Biochemist: The target is the endoribonuclease YbeY from an unclassified Parcubacteria group bacterium, and the binder is a nanobody.

Target: MTAFRNLTKQKPPVLAWQKLKNYVLGGKYELSLVLAGDRLLKNLNKRYRKKNKSADILSFSLSKNQGEIFINLKRCRRDLAFFYIHGLLHLKGLSHGVKMKNKEEAIMKKFGIKNYGK

Starting design: QVQLQESGGGLVQAGGSLRLSCAASGRTSSIDIMGWFRQAPGTEREFVAAIRKILGNTYYADSVKGRFTISIDKAKNTVYLQMNSLKPEDTAVYYCAAYVGPTSRGGADYWGQGTQVTVSS

Computed backbone of the complex, before any changes:
Amino acid sequence: MTAFRNLTKQKPPVLAWQKLKNYVLGGKYELSLVLAGDRLLKNLNKRYRKKNKSADILSFSLSKNQGEIFINLKRCRRDLAFFYIHGLLHLKGLSHGVKMKNKEEAIMKKFGIKNYGK
Amino acid sequence: QVQLQESGGGLVQAGGSLRLSCAASGRTSSIDIMGWFRQAPGTEREFVAAIRKILGNTYYADSVKGRFTISIDKAKNTVYLQMNSLKPEDTAVYYCAAYVGPTSRGGADYWGQGTQVTVSS
């Protein structure tokens, strides 16, 4: 199940949030997805990574089957699907590299998602 | 330097209810998430529930959804687990947990000593 919160005044684009989560993490994974702005992402980035600037996306694993994704909707609106898939793959345990890039492209193609700017 | 103290465990009949409490002390301003894990003898410790302190987001294991409710009193830095419709399978030591930042390992940073919950049939 995906618990969804939009803390911004912007409407998110329509996206297969639950289907993507189920495909990458499985149906039993409990995801909290929070769409927020610069203030929250800057606060979290400062606490987590000790950087005094906003992040585009942050993910936190709570257990084997529970995790969180925070996405800066203001900064990531155009590429929201890419950032969401990126966050899901991080929670699955992938790190930056060729394997992650290949999986991102494959998932975006499978779900008919256009690859803007990357 | 976070200390966690659980209370409220005990013996209860199946179908009954218990409320666990966990008070945090020390550097409580560093706590981002508080929650509960449990462990029955011969098993691995398993996630039960958690709450993100400031935002109030809650998380539950599938096995407890609809029966357990987590809540927090931020002023007291105390998290509660209301356990309803208890089953013998809920018998375990319940551990309070605190997360003081993101964890890629999927585990908490601080743990309480545990409180026994025993559900008789």

Numbering is sequential along each chain, with no antibody scheme. How does the nanobody sit?

Structural biologist: Every structure and outcome here is computed, and none has been confirmed in the laboratory. The binder lies across a sheet and neighbouring helices of the target. In CDR1, Asp32 forms a salt bridge with target Arg47, and Ile33 rests on target Leu62. In CDR2, Arg52 and Tyr59 engage target Glu68, Leu55 leans on target Phe70, and Asn57 hydrogen-bonds to target Arg5 and Ser32. In CDR3, Tyr99 meets target Leu62, while Pro102 sits against target Tyr48 and Phe60. The framework adds contacts too.

Biochemist: What does p.Gly107Pro do in CDR3?

Structural biologist: It is predicted to bind worse. The glycine only grazes target Leu62, yet with proline no reliable pose emerges. Proline restricts the backbone and lacks an amide hydrogen, which may disturb the loop.

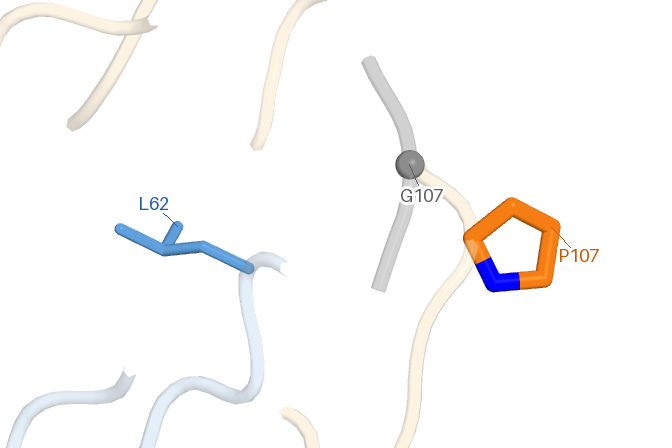
The replacement p.Gly107Pro near target Leu62, with the old side chain in gray, the new one in orange and target residues in blue. Each close-up shows one of several predicted models, with close polar atoms joined by dashes; the text goes by what most predictions agree on, which may be fewer bonds.

Biochemist: And p.Ile31Leu, in CDR1?

Structural biologist: Predicted binding is about the same. Either isomer just brushes target Arg47. Binder Ile54 and Leu55 gain packing on target Arg47 and Leu40, respectively, but the binder loses its Asp32 salt bridge and its hydrogen bonds to target Ser32 and from the Leu55 backbone. These changes may cancel out.

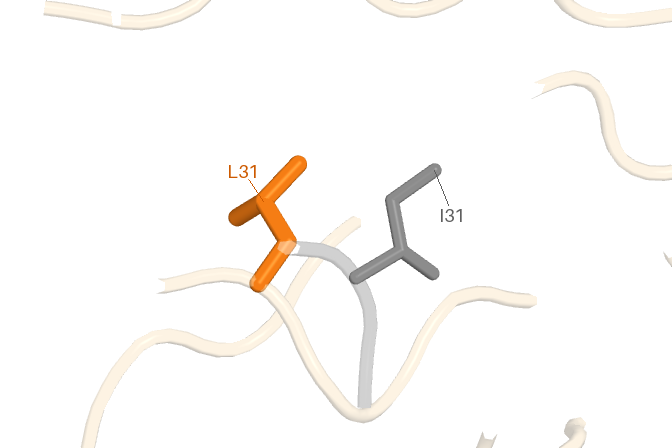
The replacement p.Ile31Leu, with no target residue close enough to be drawn.

Biochemist: What about p.Gly107Ser?

Structural biologist: This candidate is predicted to bind better and becomes the running best. The serine itself is only lightly in touch with target Ser61 and Leu62, but binder Thr103 now packs against that Ser61, and the backbone of binder Gly106 hydrogen-bonds to it. Serine may steady the loop in a shape that proline cannot adopt.

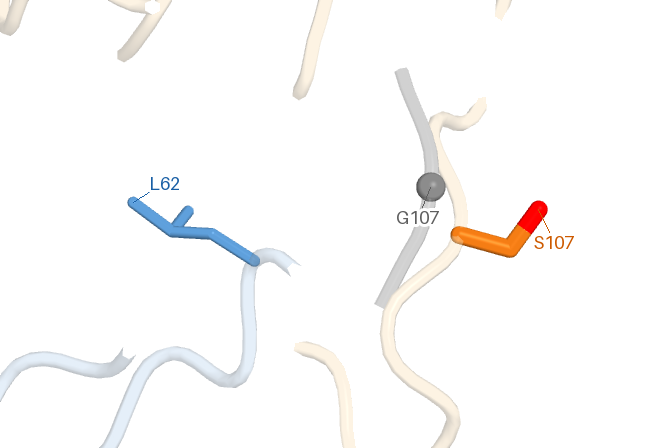
The replacement p.Gly107Ser beside target Leu62.

Biochemist: How does p.Ile31Leu + p.Asn57Ser + p.Ser104Phe compare with that?

Structural biologist: It is predicted to bind far worse, with no trustworthy pose. Beforehand, binder Asn57 bonds to target Arg5 and Ser32, while binder Ile31 and Ser104 skim target Arg47 and Ser61, respectively. This candidate cannot tell us which replacement is responsible.

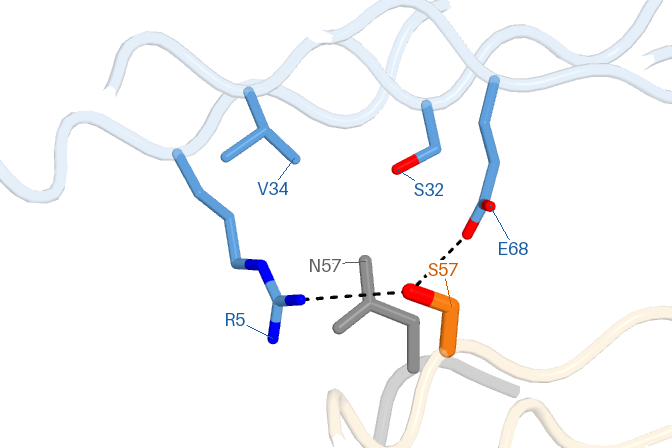
The replacement p.Asn57Ser with target Arg5, Ser32, Val34 and Glu68.

Biochemist: Then p.Asn57Ser alone, in CDR2?

Structural biologist: The prediction is essentially unchanged, so the running best stays. The shorter serine gives up both hydrogen bonds and hardly reaches target Arg5, while the backbone of binder Ile31 gains a bond to target Arg47. The asparagine's bonds seem dispensable, perhaps because water can satisfy the same groups.

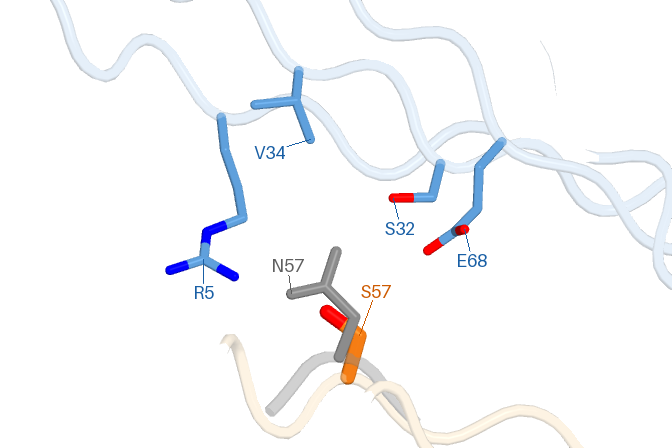
The lone replacement p.Asn57Ser facing target Arg5, Ser32, Val34 and Glu68.

Biochemist: What happens with p.Ile31Leu + p.Asn57Ser + p.Gly101Lys?

Structural biologist: Together they are predicted to bind better, and all are carried forward. Binder Ser57 hydrogen-bonds to target Arg5, Leu31 remains marginal, and Lys101 in CDR3, like the glycine, only grazes target Tyr48 and Phe60. Binder Asp32 trades its salt bridge with target Arg47 for packing, and binder Arg27 approaches the like-charged target Lys50. These contacts don't explain the gain. The other replacements were neutral singly, which hints at the lysine, but it is not isolated.

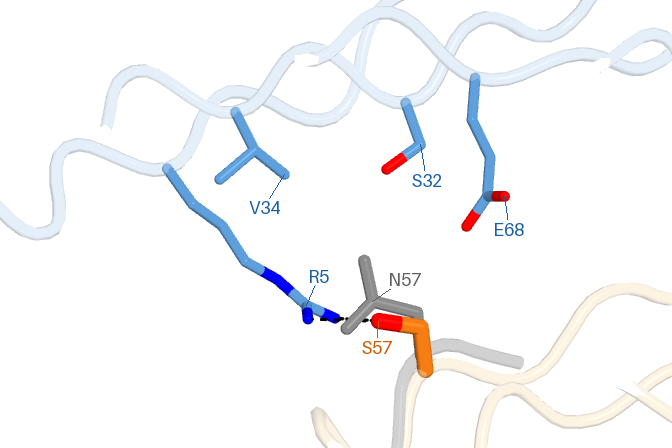
The replacement p.Asn57Ser, from the combined candidate, near target Arg5, Ser32, Val34 and Glu68.

Biochemist: What does p.Leu55Val do in CDR2?

Structural biologist: The candidate is predicted to bind worse. Leucine packs against target Phe70, whereas valine makes only a backbone hydrogen bond to target Arg5. It is a carbon shorter and probably cannot reach the ring. Binder Arg27 moves away from target Lys50, but that does not make up the loss.

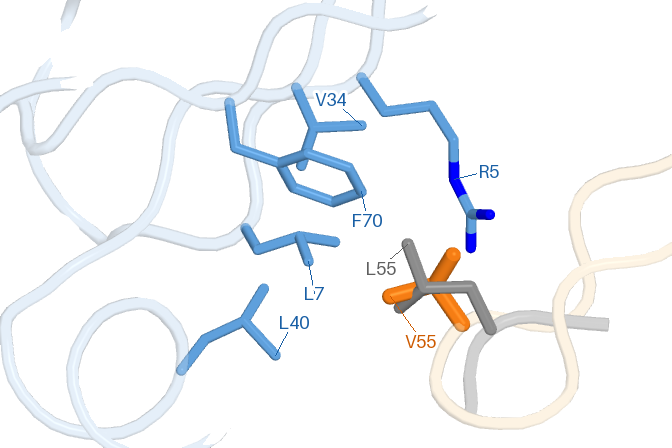
The replacement p.Leu55Val among target Arg5, Leu7, Val34, Leu40 and Phe70.

Biochemist: And p.Ser104Phe by itself, in CDR3?

Structural biologist: It is predicted to bind worse than the running best. The serine nestles against target Gly93; the phenylalanine lies on target Ser59 and His90 instead, and binder Arg52 loses its packing on target Glu68. The ring may be too bulky for the serine's spot.

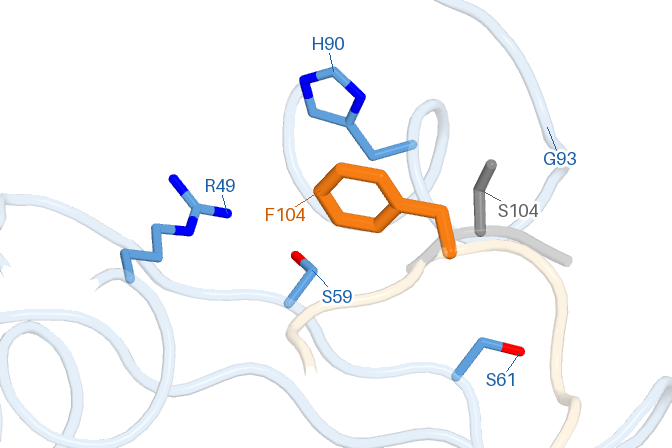
The replacement p.Ser104Phe near target Ser59, Ser61, His90 and Gly93.

Biochemist: How does p.Ser29Leu + p.Arg52Gln + p.Arg105Phe fare?

Structural biologist: Far worse binding is predicted, and the binder finds no dependable placement. In the running best, the backbone of binder Ser29 bonds to target Arg47, and binder Arg105 scarcely meets target Ser61. Binder Arg52 does much more: it forms a salt bridge with target Glu68, hydrogen-bonds to target Tyr48 and packs on target Phe70. Neutral glutamine cannot keep that salt bridge, a plausible cause, though the other replacements may contribute.

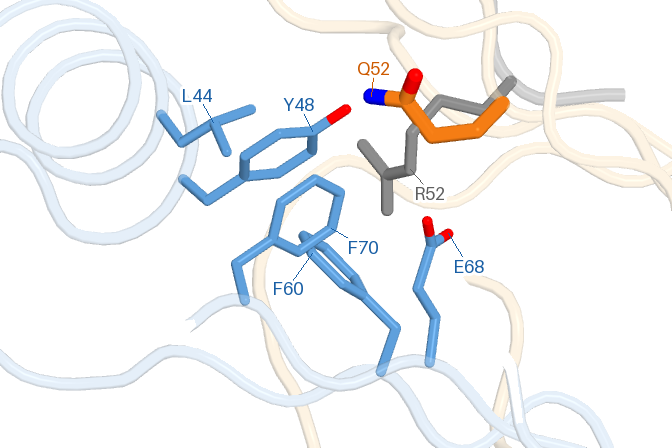
The replacement p.Arg52Gln with target Leu44, Tyr48, Phe60, Glu68 and Phe70.

Biochemist: What about p.Tyr99Trp, in CDR3?

Structural biologist: Tryptophan is predicted to bind better, giving a new running best. Like tyrosine, it rests on target Leu62 and hydrogen-bonds to that residue's backbone. Its broader ring may cover the leucine more fully while still offering a donor. Elsewhere, binder Leu55 adds contact with target Val34, and binder Arg52 loses packing on target Glu68 but keeps the salt bridge.

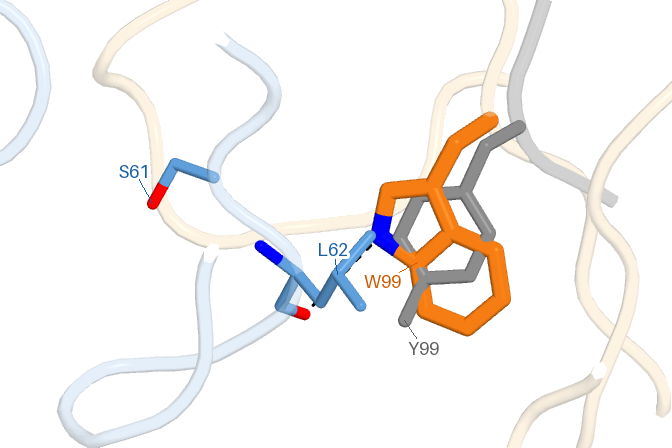
The replacement p.Tyr99Trp beside target Ser61 and Leu62.

Biochemist: With Trp99 in place, what does p.Ser104Phe do?

Structural biologist: Here it is predicted to bind far worse. Where serine fits against target Gly93, phenylalanine leaves no credible pose. That again suggests too little room for a ring.

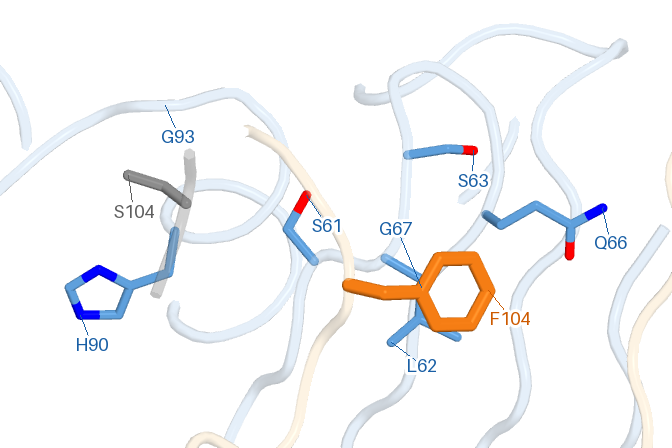
The replacement p.Ser104Phe, laid onto the earlier design's pose, near target Ser61, Leu62, His90 and Gly93.

Biochemist: And p.Leu55Val on this background?

Structural biologist: It too is predicted to bind worse. Leucine spans target Val34 and Phe70; valine leaves both, touching target Leu40 and bonding through its backbone to target Arg5. Binder Arg52 regains contacts with target Tyr48 and Glu68, but these apparently cannot replace the lost hydrophobic packing.

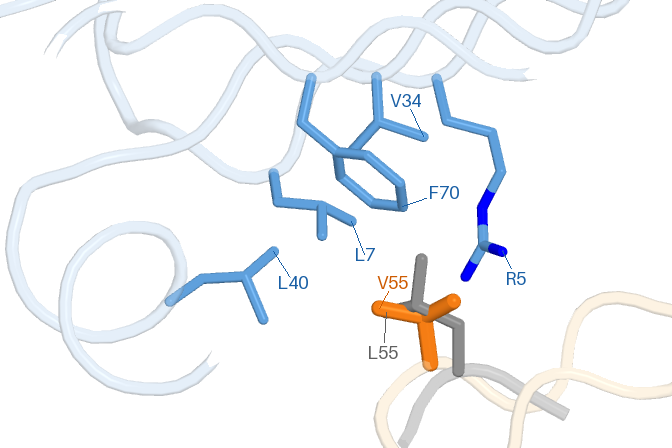
The replacement p.Leu55Val, in the Trp99 design, with target Arg5, Val34, Leu40 and Phe70.

Biochemist: What comes of p.Asp32Ile + p.Ile33Leu + p.Leu55Val?

Structural biologist: The combination is predicted to bind far worse and yields no convincing pose. It alters binder residues that pack on the target: Asp32 on Arg47, Ile33 on Leu62, and Leu55 on Val34 and Phe70. The valine is unfavorable alone, but the share of each CDR1 replacement is unknown.

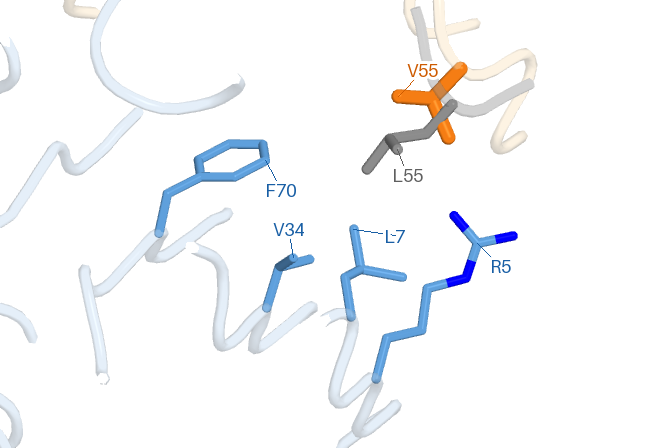
The replacement p.Leu55Val, laid onto the earlier design's pose, near target Arg5, Leu7, Val34 and Phe70.

Biochemist: What does p.Ile54Val do in CDR2?

Structural biologist: With valine, the design is predicted to bind worse. Isoleucine lies against Leu40 and Asn43 on a target helix, while valine merely brushes target Leu40 and Arg47. The missing methyl group probably supplies the reach, and new packing by binder Leu55 on target Leu40 and binder Arg52 on target Glu68 does not compensate.

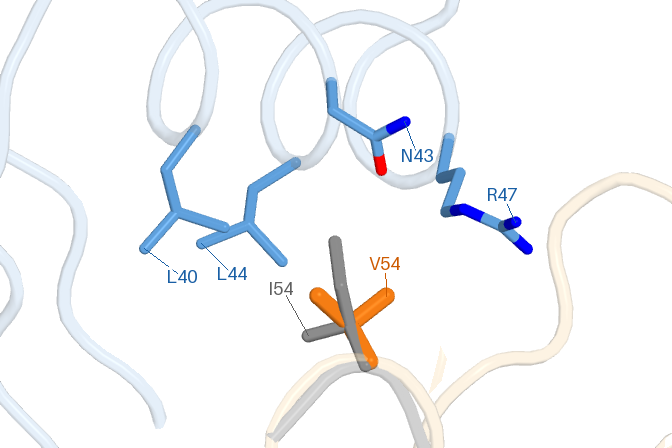
The replacement p.Ile54Val against target Leu40, Asn43, Leu44 and Arg47.

Biochemist: How about p.Ser30Asp + p.Trp99Phe + p.Ser104Phe?

Structural biologist: This candidate is predicted to bind far worse, and its pose shifts. Binder Phe99, lacking a side-chain donor, holds no steady contact. Binder Phe104 moves from the serine's spot by target Gly93 to target Leu62 and Ser63, displacing the contacts that binder Ile33 and Phe47 had there. Binder Asp30 gains a backbone bond to target Arg47, which the serine only skimmed, and binder Leu31 loses one. Either phenylalanine could be costly; their effects cannot be separated.

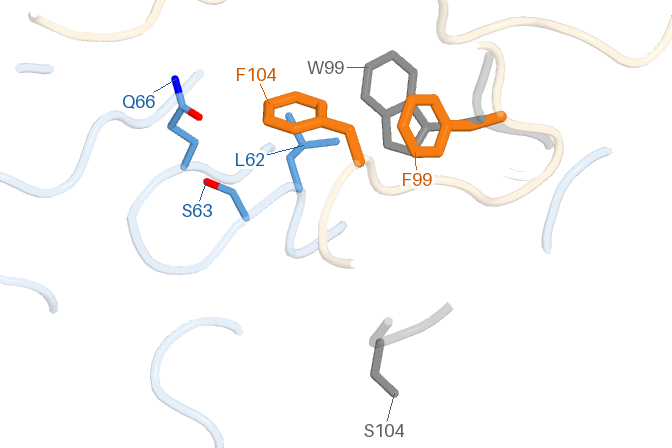
The replacements p.Ser104Phe + p.Trp99Phe, with the old binder laid onto the new pose, near target Leu62, Ser63 and Gln66.

Biochemist: And p.Ile33Tyr, in CDR1?

Structural biologist: Tyrosine is predicted to bind far worse. Isoleucine sits on target Leu62, and the larger, more polar ring gives no reliable pose, possibly because it crowds that patch.

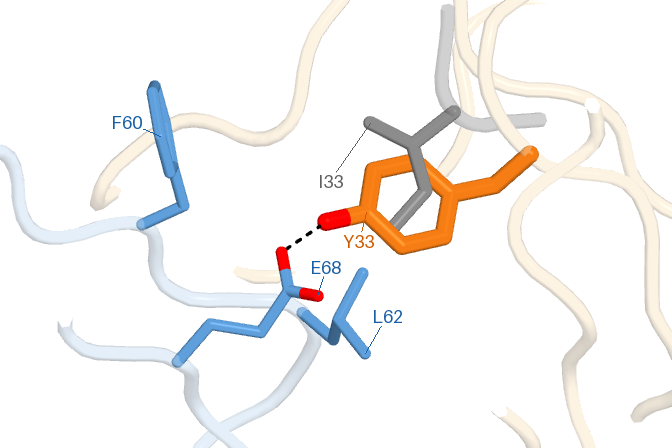
The replacement p.Ile33Tyr near target Phe60, Leu62 and Glu68.

Biochemist: Which design is best overall?

Structural biologist: The one carrying p.Ile31Leu + p.Asn57Ser + p.Tyr99Trp + p.Gly101Lys + p.Gly107Ser. It is predicted to bind far better than the start, with moderate confidence in its interface.

Final design: QVQLQESGGGLVQAGGSLRLSCAASGRTSSLDIMGWFRQAPGTEREFVAAIRKILGSTYYADSVKGRFTISIDKAKNTVYLQMNSLKPEDTAVYYCAAWVKPTSRGSADYWGQGTQVTVSS

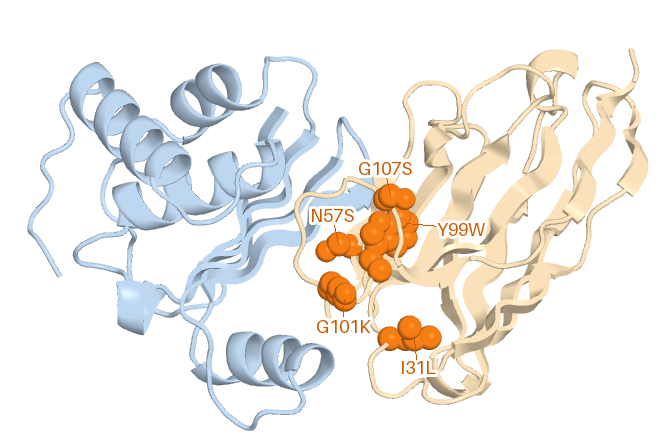
The whole final complex, with the target in pale blue, the binder in pale orange and side chains that differ from the start as orange spheres.

Biochemist: So what does this target want from a binder?

Structural biologist: The predictions favor close cover of target Leu62, with a compact isoleucine at binder position 33 and an aromatic hydrogen-bond donor at 99, tryptophan ahead of tyrosine. They favor hydrophobic side chains with enough reach in CDR2: Ile54 for target Leu40 and Asn43, and Leu55 for target Val34 and Phe70. Binder Arg52 and Tyr59 hold target Glu68 and look worth keeping, although neither is varied alone.

In CDR3, they favor serine at 104 and 107, with the backbone of binder Thr103 and Gly106 bonding to the target strand at Ser59 and Ser61. Binder Lys101 and Pro102 end up against target Tyr48. Binder positions 31 and 57 tolerate the conservative replacements seen here.

The predictions argue against proline at binder position 107, phenylalanine at 104, tyrosine at 33, and shortening 54 or 55 to valine.